Client: How does the starting design, an 87-residue minibinder, sit on conserved oligomeric Golgi complex subunit 5 from Heligmosomoides polygyrus?

Target sequence: LADYIIQLFLLNATLLRPLTDAIRRQLRADFNSLLDAVDTKLSPSEKYQDRDKLLSVFSIGQEGSTDVHDAQLPAWVYVHILIADSPSSLVSPNASVEWTVEQYVKWCCEHSDLEIISFLSGLMTSYTTSVINRHETQYVPHYPTIMELVKKATAGSTT

Starting binder: MYVNEDGDFVVVIKQDSREDMLSFAEAYLKLSNKNKIMFIETFLVGYGDVDLSELSVEVIENDDGSVDIINTDLDSGFRFIIRLVIQ

Structure prediction before any mutation:
Amino acid sequence: LADYIIQLFLLNATLLRPLTDAIRRQLRADFNSLLDAVDTKLSPSEKYQDRDKLLSVFSIGQEGSTDVHDAQLPAWVYVHILIADSPSSLVSPNASVEWTVEQYVKWCCEHSDLEIISFLSGLMTSYTTSVINRHETQYVPHYPTIMELVKKATAGSTT
Amino acid sequence: MYVNEDGDFVVVIKQDSREDMLSFAEAYLKLSNKNKIMFIETFLVGYGDVDLSELSVEVIENDDGSVDIINTDLDSGFRFIIRLVIQ
């Protein structure tokens, strides 16, 4: 139950665009309050017990943030926030399939971490094709980091 | 995407017209070597670790009107074909 509550918060929060400094501060404060409530009443699994790591999610993409490679959380958490911090030419996952955020979040809750990453990999392929179709020569700044996360998360797959 | 009889990876990208097809090939050729590799790698997620370094690129127009953009990695000989077709 604790893990599900934390997962739901992360899904909804990392899909918010645009990510202003004010929004990031509010999300960190809200998440901290949620974690206080969860710690008092429930026992989250080990991956959700490092509060500083959890709160650092909302600093990703800002100067001085380097923690995407310390993969304590599922890769899709980091990919979602990096997409949210990207120019709108890289569309949000829910928009790519014409779903509401709620529909996409529900889908994520019903699928494995690997299935979510596989979906995001397809989104990135569609994105790069659109860049070439528009005669653009640069990808969004977070593109290399997103693809590194996707590749790492699929390493060791039995495909 | 599929692998052809020669072992080359082939991806088919549909275009609305011959003009769009040639425009795509022109845009692809203008990409840096790094950005060409990054494009190819999006299709190779889950297909093992392919270490690409420097691409030789050739554009061939086929008799049926399709256009192949043939990427060959100079170090390994790995080939990745972008096949443009009119939908």
């Amino acid at each position: 139950l604790a893990d599900y509550i934390i997962q739901l918060f992360l899904l909804n929060a990392t899909l918010l665009r645009p990510l202003t400094d004010a929004i990031r501060r509010q999300l960190r404060a809200d998440f901290n309050s949620l974690l206080d409530a969860v710690d008092t009443k429930l026992s989250p699994s080990e991956k959700y017990q490092d509060r500083d790591k959890l709160l650092s999610v909302f600093s990703i993409g800002q100067e001085g943030s380097t923690d995407v490679h310390d993969a304590q959380l599922p890769a899709w958490v980091y990919v979602h926030i990096l997409i949210a911090d990207s120019p709108s030419s890289l569309v949000s996952p829910n928009a790519s399939v014409e779903w509401t955020v709620e529909q996409y979040v529900k889908w994520c809750c019903e699928h494995s971490d690997l299935e979510i990453i596989s979906f995001l990999s397809g989104l990135m392929t569609s994105y790069t094709t659109s860049v070439i179709n528009r005669h653009e020569t640069q990808y969004v700044p977070h593109y290399p980091t997103i693809m590194e996360l996707v590749k790492k998360a699929t390493a060791g797959s039995t495909t | 995407m599929y692998v052809n009889e020669d072992g080359d990876f082939v991806v088919v990208i549909k275009q609305d017209s011959r003009e769009d097809m040639l425009s795509f090939a022109e845009a692809y050729l203008k990409l840096s070597n790094k950005n060409k590799i990054m494009f190819i790698e999006t299709f190779l997620v889950g297909y093992g670790d392919v270490d690409l370094s420097e691409l030789s690129v050739e554009v061939i127009e086929n008799d049926d009107g399709s256009v192949d953009i043939i990427n060959t990695d100079l170090d390994s000989g790995f080939r990745f074909i972008i096949r443009l077709v009119i939908q």

Consultant: The structures and binding changes discussed here are computed, not measured. The binder's first helix lies against the target's I132, N133 and H135. Its second helix reaches the target loop at T137 and Y139 and the helical surface around T125, T128, Y143 and M147, while binder E41 pairs with target K151. Every residue numbered above 120 belongs to the target, and all substitutions are in the binder.

Client: F43, in the second helix, rests on target T125. How does F43Y rank against the start?

Consultant: Above it in predicted binding, so this variant becomes the incumbent. Y43 still rests on T125, and binder T42 loses touch with Y143. A hydroxyl may suit this threonine-rich surface, though no new hydrogen bond appears.

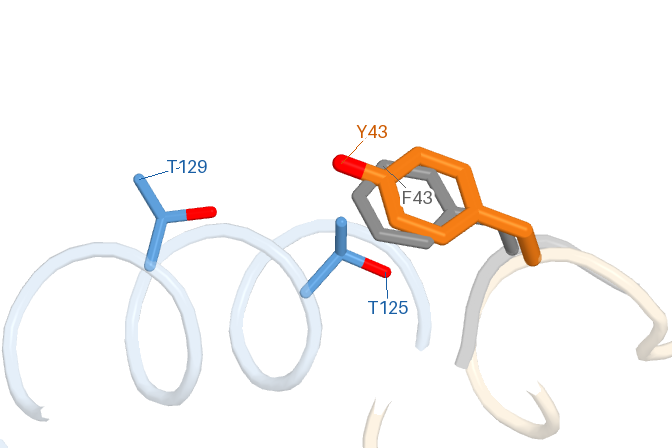
F43Y beside target T125 and T129, with the old side chain gray, the new one orange and target residues blue. These views use one predicted model apiece and draw its polar contacts as dashes; the description keeps to bonds found in a majority of the models.

Client: N35, in the second helix, hydrogen-bonds to T137's backbone and holds Y139 by packing and a backbone bond. Loop residue V45 lies against V150 and T154. What is the net effect of N35H+V45L?

Consultant: A large predicted loss, with no reliable placement of the binder. Either larger side chain might crowd its site, but the blame cannot be divided.

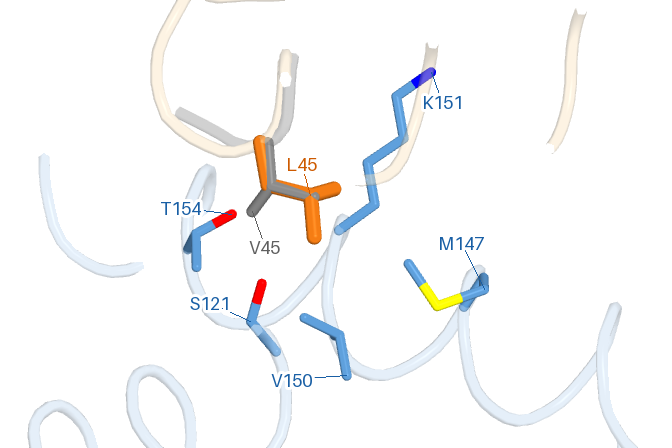
V45L with target S121, M147, V150, K151 and T154.

Client: Y28, in the first helix, only grazes I132. How does Y28I alter the interaction?

Consultant: The modelled interaction is greatly diminished, and the pose becomes uncertain. So light a contact hardly explains that. Perhaps the ring supports the binder's own fold.

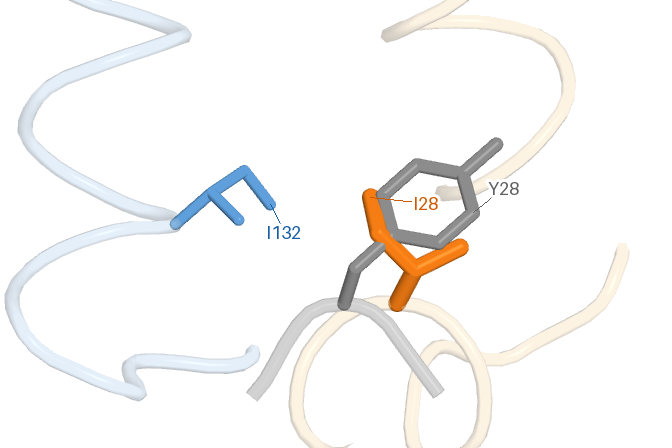
Y28I near target I132.

Client: R83, in the fifth strand, has no consistent target contact. Does R83D raise, lower or preserve binding?

Consultant: It raises predicted binding and is carried forward. D83 also stays clear of the target, while binder F24 gains N133 and T42 trades T125 for Y143. Any benefit from reversing the charge is probably indirect.

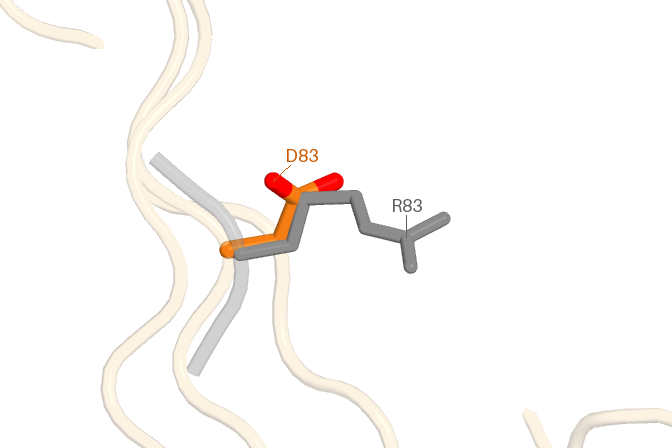
R83D, with no target residue close enough to draw.

Client: Loop residue L52 also lacks a steady target contact. Where does L52S rank?

Consultant: Below the incumbent, by prediction. S52 makes no lasting contact either, and T42 regains T125, which does not explain the drop. The leucine may help anchor its loop within the binder.

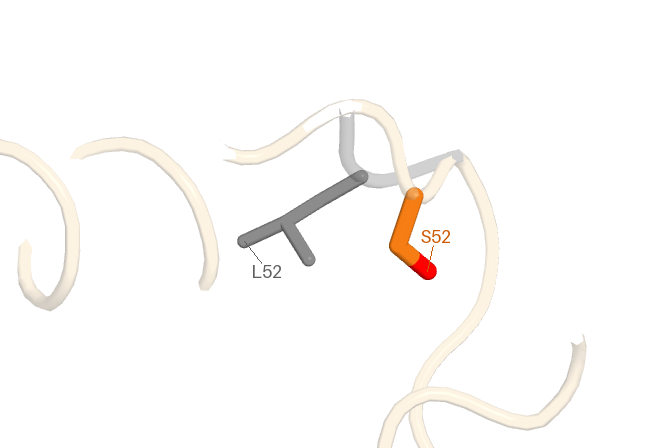
L52S, with no target residue within drawing range.

Client: Q15, in the second strand, brushes N133. What is the net effect of Q15T?

Consultant: A large computed loss. T15 no longer reaches N133, and T42 leaves Y143. Glutamine's length and amide may suit that asparagine, although the original contact is faint for such an effect.

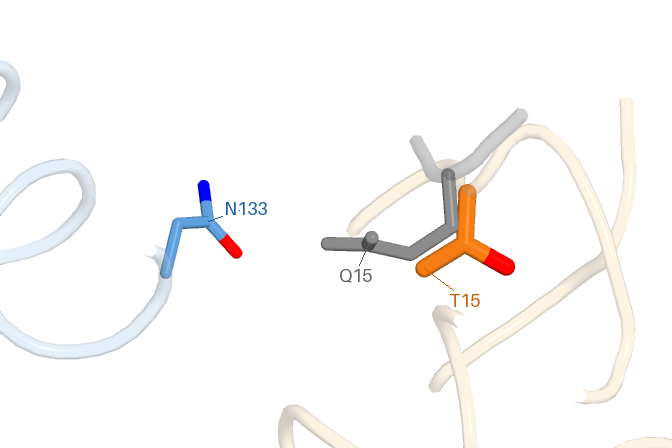
Q15T near target N133.

Client: In the second helix, M38 nestles against Y139, Y143 and P144, with a backbone hydrogen bond to Y143, while F39 covers T128 and I132. How does M38E+F39M alter the interaction?

Consultant: It is predicted to weaken sharply, leaving no trustworthy pose. Placing a charge among rings and removing an aromatic side chain could each hurt, but this variant cannot separate them.

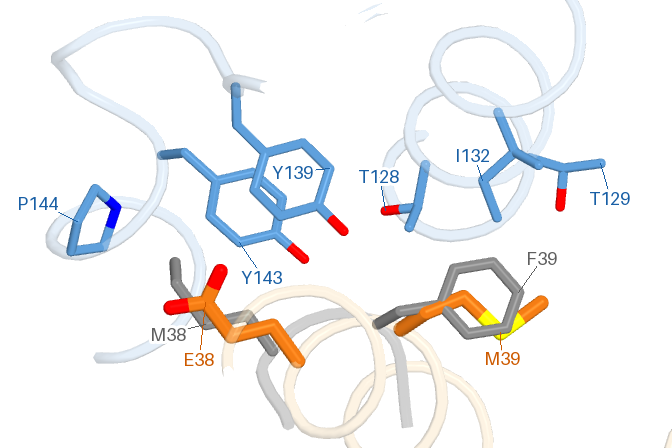
M38E+F39M with target T128, T129, I132, Y139, Y143 and P144.

Client: Does N35S, changing just the asparagine that holds T137 and Y139, raise, lower or preserve binding?

Consultant: It lowers expected binding. S35 keeps both the packing and the backbone bond with Y139 but loses the hydrogen bond to T137. Serine is probably too short to span that gap.

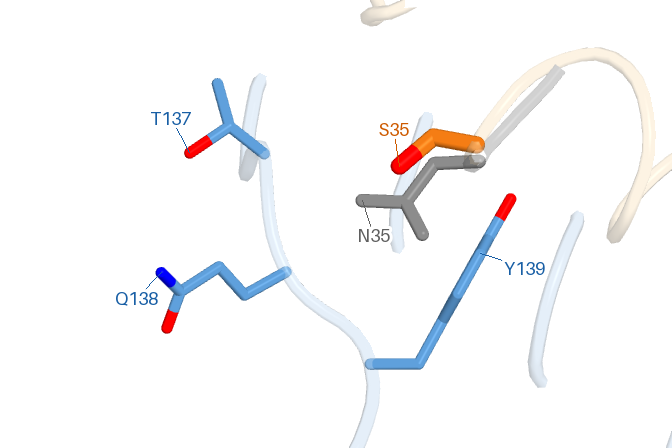
N35S beside target T137, Q138 and Y139.

Client: L31, in the loop between the helices, touches I132 and T137. How does L31Q rank?

Consultant: About level in the prediction, so the incumbent stays. Q31 keeps I132 and exchanges the T137 contact for a hydrogen bond to E136's backbone. The polar gain plausibly offsets the lost packing.

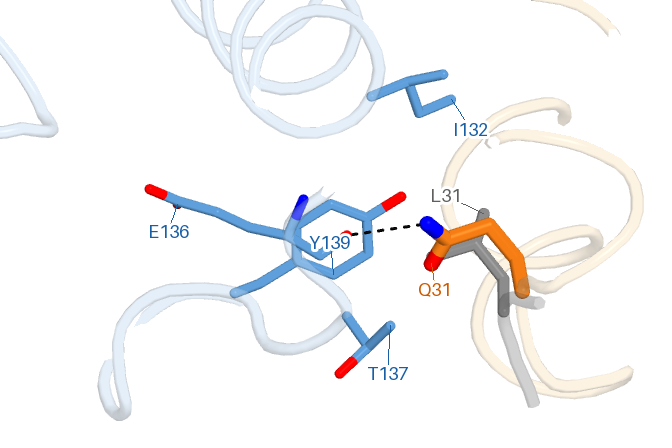
L31Q with target I132, E136, T137 and Y139.

Client: A27, in the first helix, sits against I132 and H135. What is the net effect of A27P?

Consultant: A large loss in modelled binding. P27 touches the same residues, but binder S23 loses its hydrogen bond to H135 and F24 leaves N133. Proline lacks the backbone NH a helix relies on, so it probably distorts this stretch.

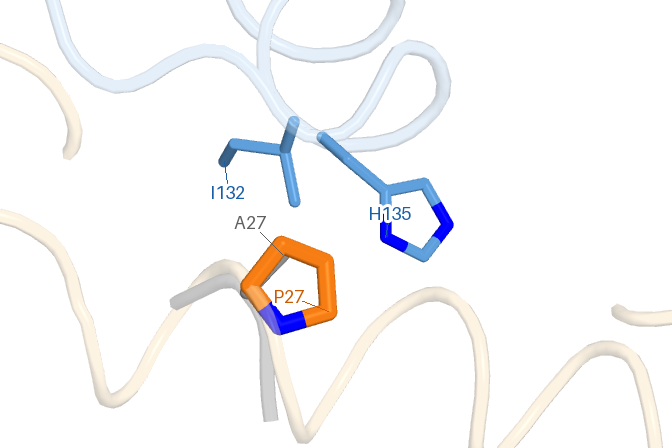
A27P against target I132 and H135.

Client: How does M38F alter the interaction, given the methionine's place against Y139, Y143 and P144?

Consultant: The computed interaction is greatly diminished. F38 retains Y143 and P144 but misses Y139, while binder Y28 loses I132 and T42 shifts from Y143 to T125. This rigid ring may fit poorly where methionine can bend.

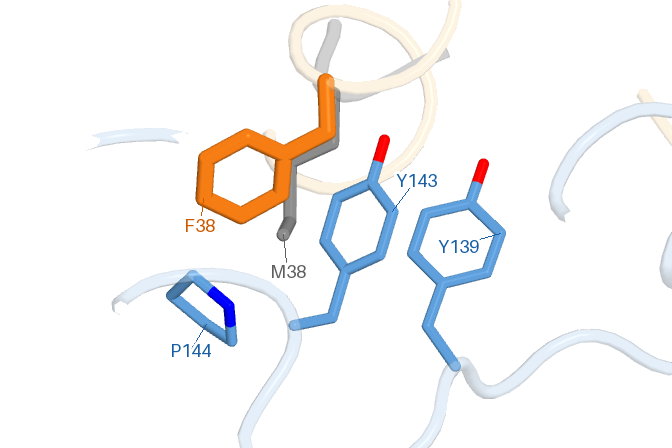
M38F with target Y139, Y143 and P144.

Client: Consider V45T, at the valine against V150 and T154. Does it raise, lower or preserve binding?

Consultant: It lowers predicted binding by a wide margin. T45 keeps V150, hydrogen-bonds to S121 and replaces its packing on T154 with a backbone bond. The two side chains have similar shapes, so the likely cost is burying a hydroxyl where a methyl fits.

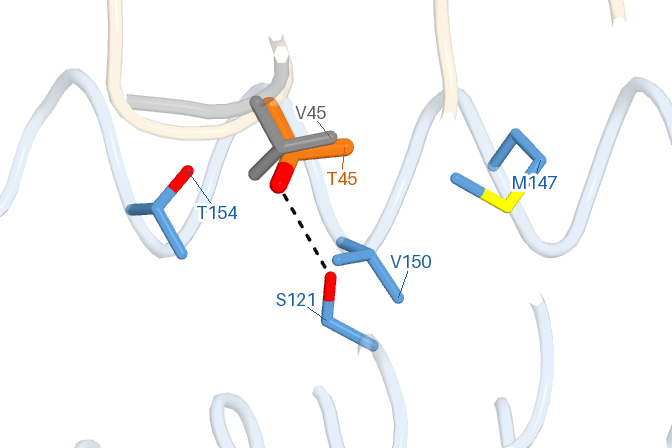
V45T with target S121, M147, V150 and T154.

Client: F39 covers T128 and I132. Where does F39H rank?

Consultant: Far below the incumbent in the model. H39 keeps those contacts, adds T129 and hydrogen-bonds to T128. Binder T42 bonds to T125 but loses Y143, and L31 loses T137. The new bonds apparently cannot replace a larger, nonpolar ring.

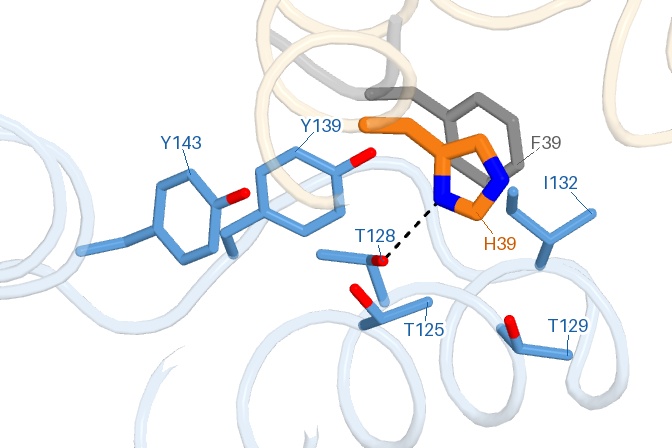
F39H with target T125, T128, T129, I132, Y139 and Y143.

Client: Loop residue G46 just skims T154. What is the net effect of G46P?

Consultant: A predicted loss. P46 has no stable target contact, and T42 slips from Y143 to T125. The loop may need a backbone shape that glycine allows and proline forbids.

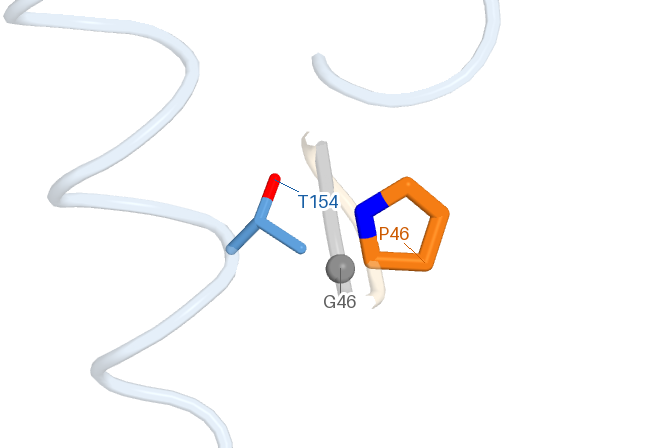
G46P near target T154.

Client: How does A27G, at the alanine facing I132 and H135, alter the interaction?

Consultant: The interaction is enhanced in the prediction, making this the incumbent. G27 only grazes those residues and F24 loses N133, but binder K30 now rests on H135 and hydrogen-bonds to it. Removing the methyl may let H135 settle closer to the lysine, without proline's distortion.

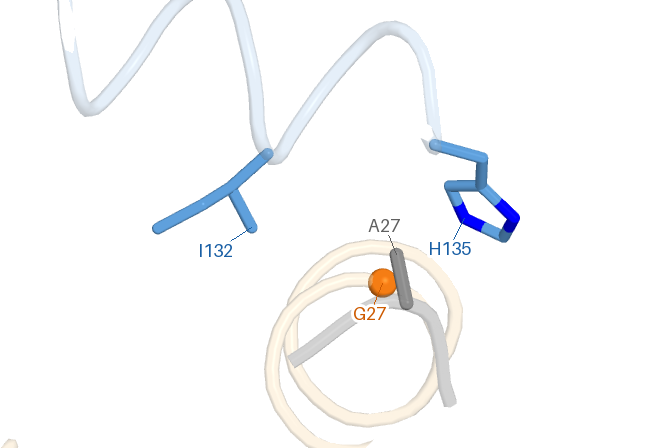
A27G beside target I132 and H135.

Client: F24, in the first helix, leans on I132, and K34, in the second, has no regular target contact. Does F24A+K34E raise, lower or preserve binding?

Consultant: It raises computed binding, and both substitutions are kept. A24 still touches I132, and E34 stays off the target. Binder Q15 now hydrogen-bonds to N133 and Y43 to T129, while T42 gains T128. Less bulk at position 24 may allow closer seating, but neither substitution can be credited alone.

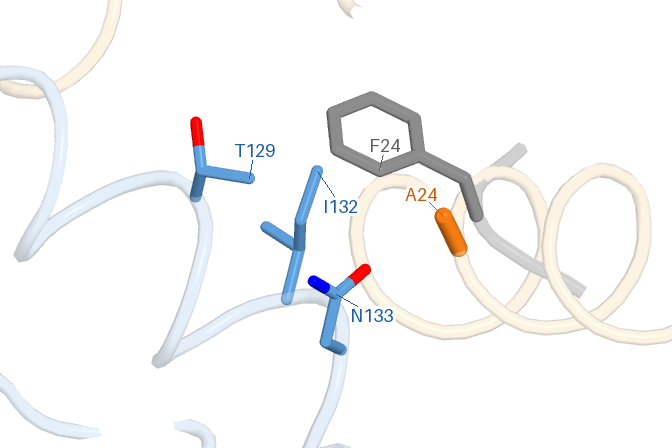
F24A with target T129, I132 and N133.

Client: M38 still lies against Y139, Y143 and P144. How does M38W rank?

Consultant: Roughly level in predicted binding, so methionine stays. W38 touches those residues plus M147, but lacks the backbone bond to Y143. Binder I13 gains T129 and E41 pairs with K151, while K30, T42 and V45 lose packing on H135, T128 and V150, respectively. Unlike phenylalanine, tryptophan keeps Y139, which may be why it is tolerated.

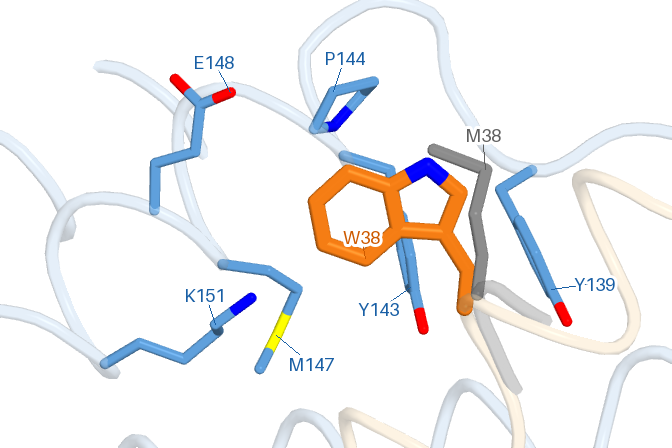
M38W with target Y139, Y143, P144, M147, E148 and K151.

Client: A24 touches I132. What is the net effect of A24K?

Consultant: A large expected loss. K24 keeps I132 and hydrogen-bonds to N133, but Q15 loses its own bond there. Binder E26 gains H135, while T42 loses M124 and T128. Since phenylalanine was accommodated earlier, charge or competition with Q15 seems a likelier cause than size alone.

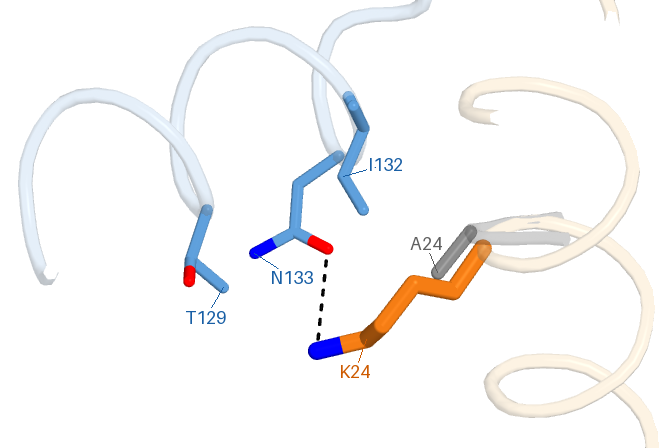
A24K with target T129, I132 and N133.

Client: Which design comes out best overall?

Consultant: The one carrying F24A+A27G+K34E+F43Y+R83D. Its predicted binding is far better than the start's, and its modelled interface is confident.

Final binder: MYVNEDGDFVVVIKQDSREDMLSAAEGYLKLSNENKIMFIETYLVGYGDVDLSELSVEVIENDDGSVDIINTDLDSGFRFIIDLVIQ

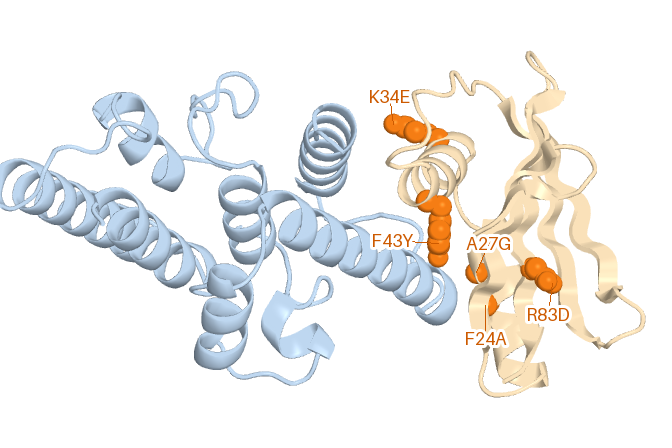
The whole final complex, with the target pale blue, the binder pale orange and side chains that differ from the start as orange spheres.

Client: What does this target want from a binder?

Consultant: The predictions favor nonpolar packing in and just beyond the second helix: methionine or tryptophan at binder position 38 against target Y139, Y143 and P144, phenylalanine at 39 over T128 and I132, and valine at 45 against V150 and T154. Binder T42 sits among M124, T125, T128 and M147 and bonds to Y143, though it is never varied.

Around that core, they favor polar side chains with the right reach: binder Q15 to target N133, N35 to T137's backbone and Y43 to T129. In the final model, S23 and K30 also hold H135, and D49 pairs with K151. Facing I132, they favor glycine at 27, tyrosine at 28 and alanine at 24, the last introduced together with E34. Position 31 accepts leucine or glutamine. Away from the interface, they prefer D83 and L52.

They argue against proline at 27 or 46, lysine at 24, isoleucine at 28, phenylalanine at 38 and shorter side chains at 15 or 35. They also disfavor trading nonpolar packing at 39 or 45 for a polar group, even one that makes a new hydrogen bond.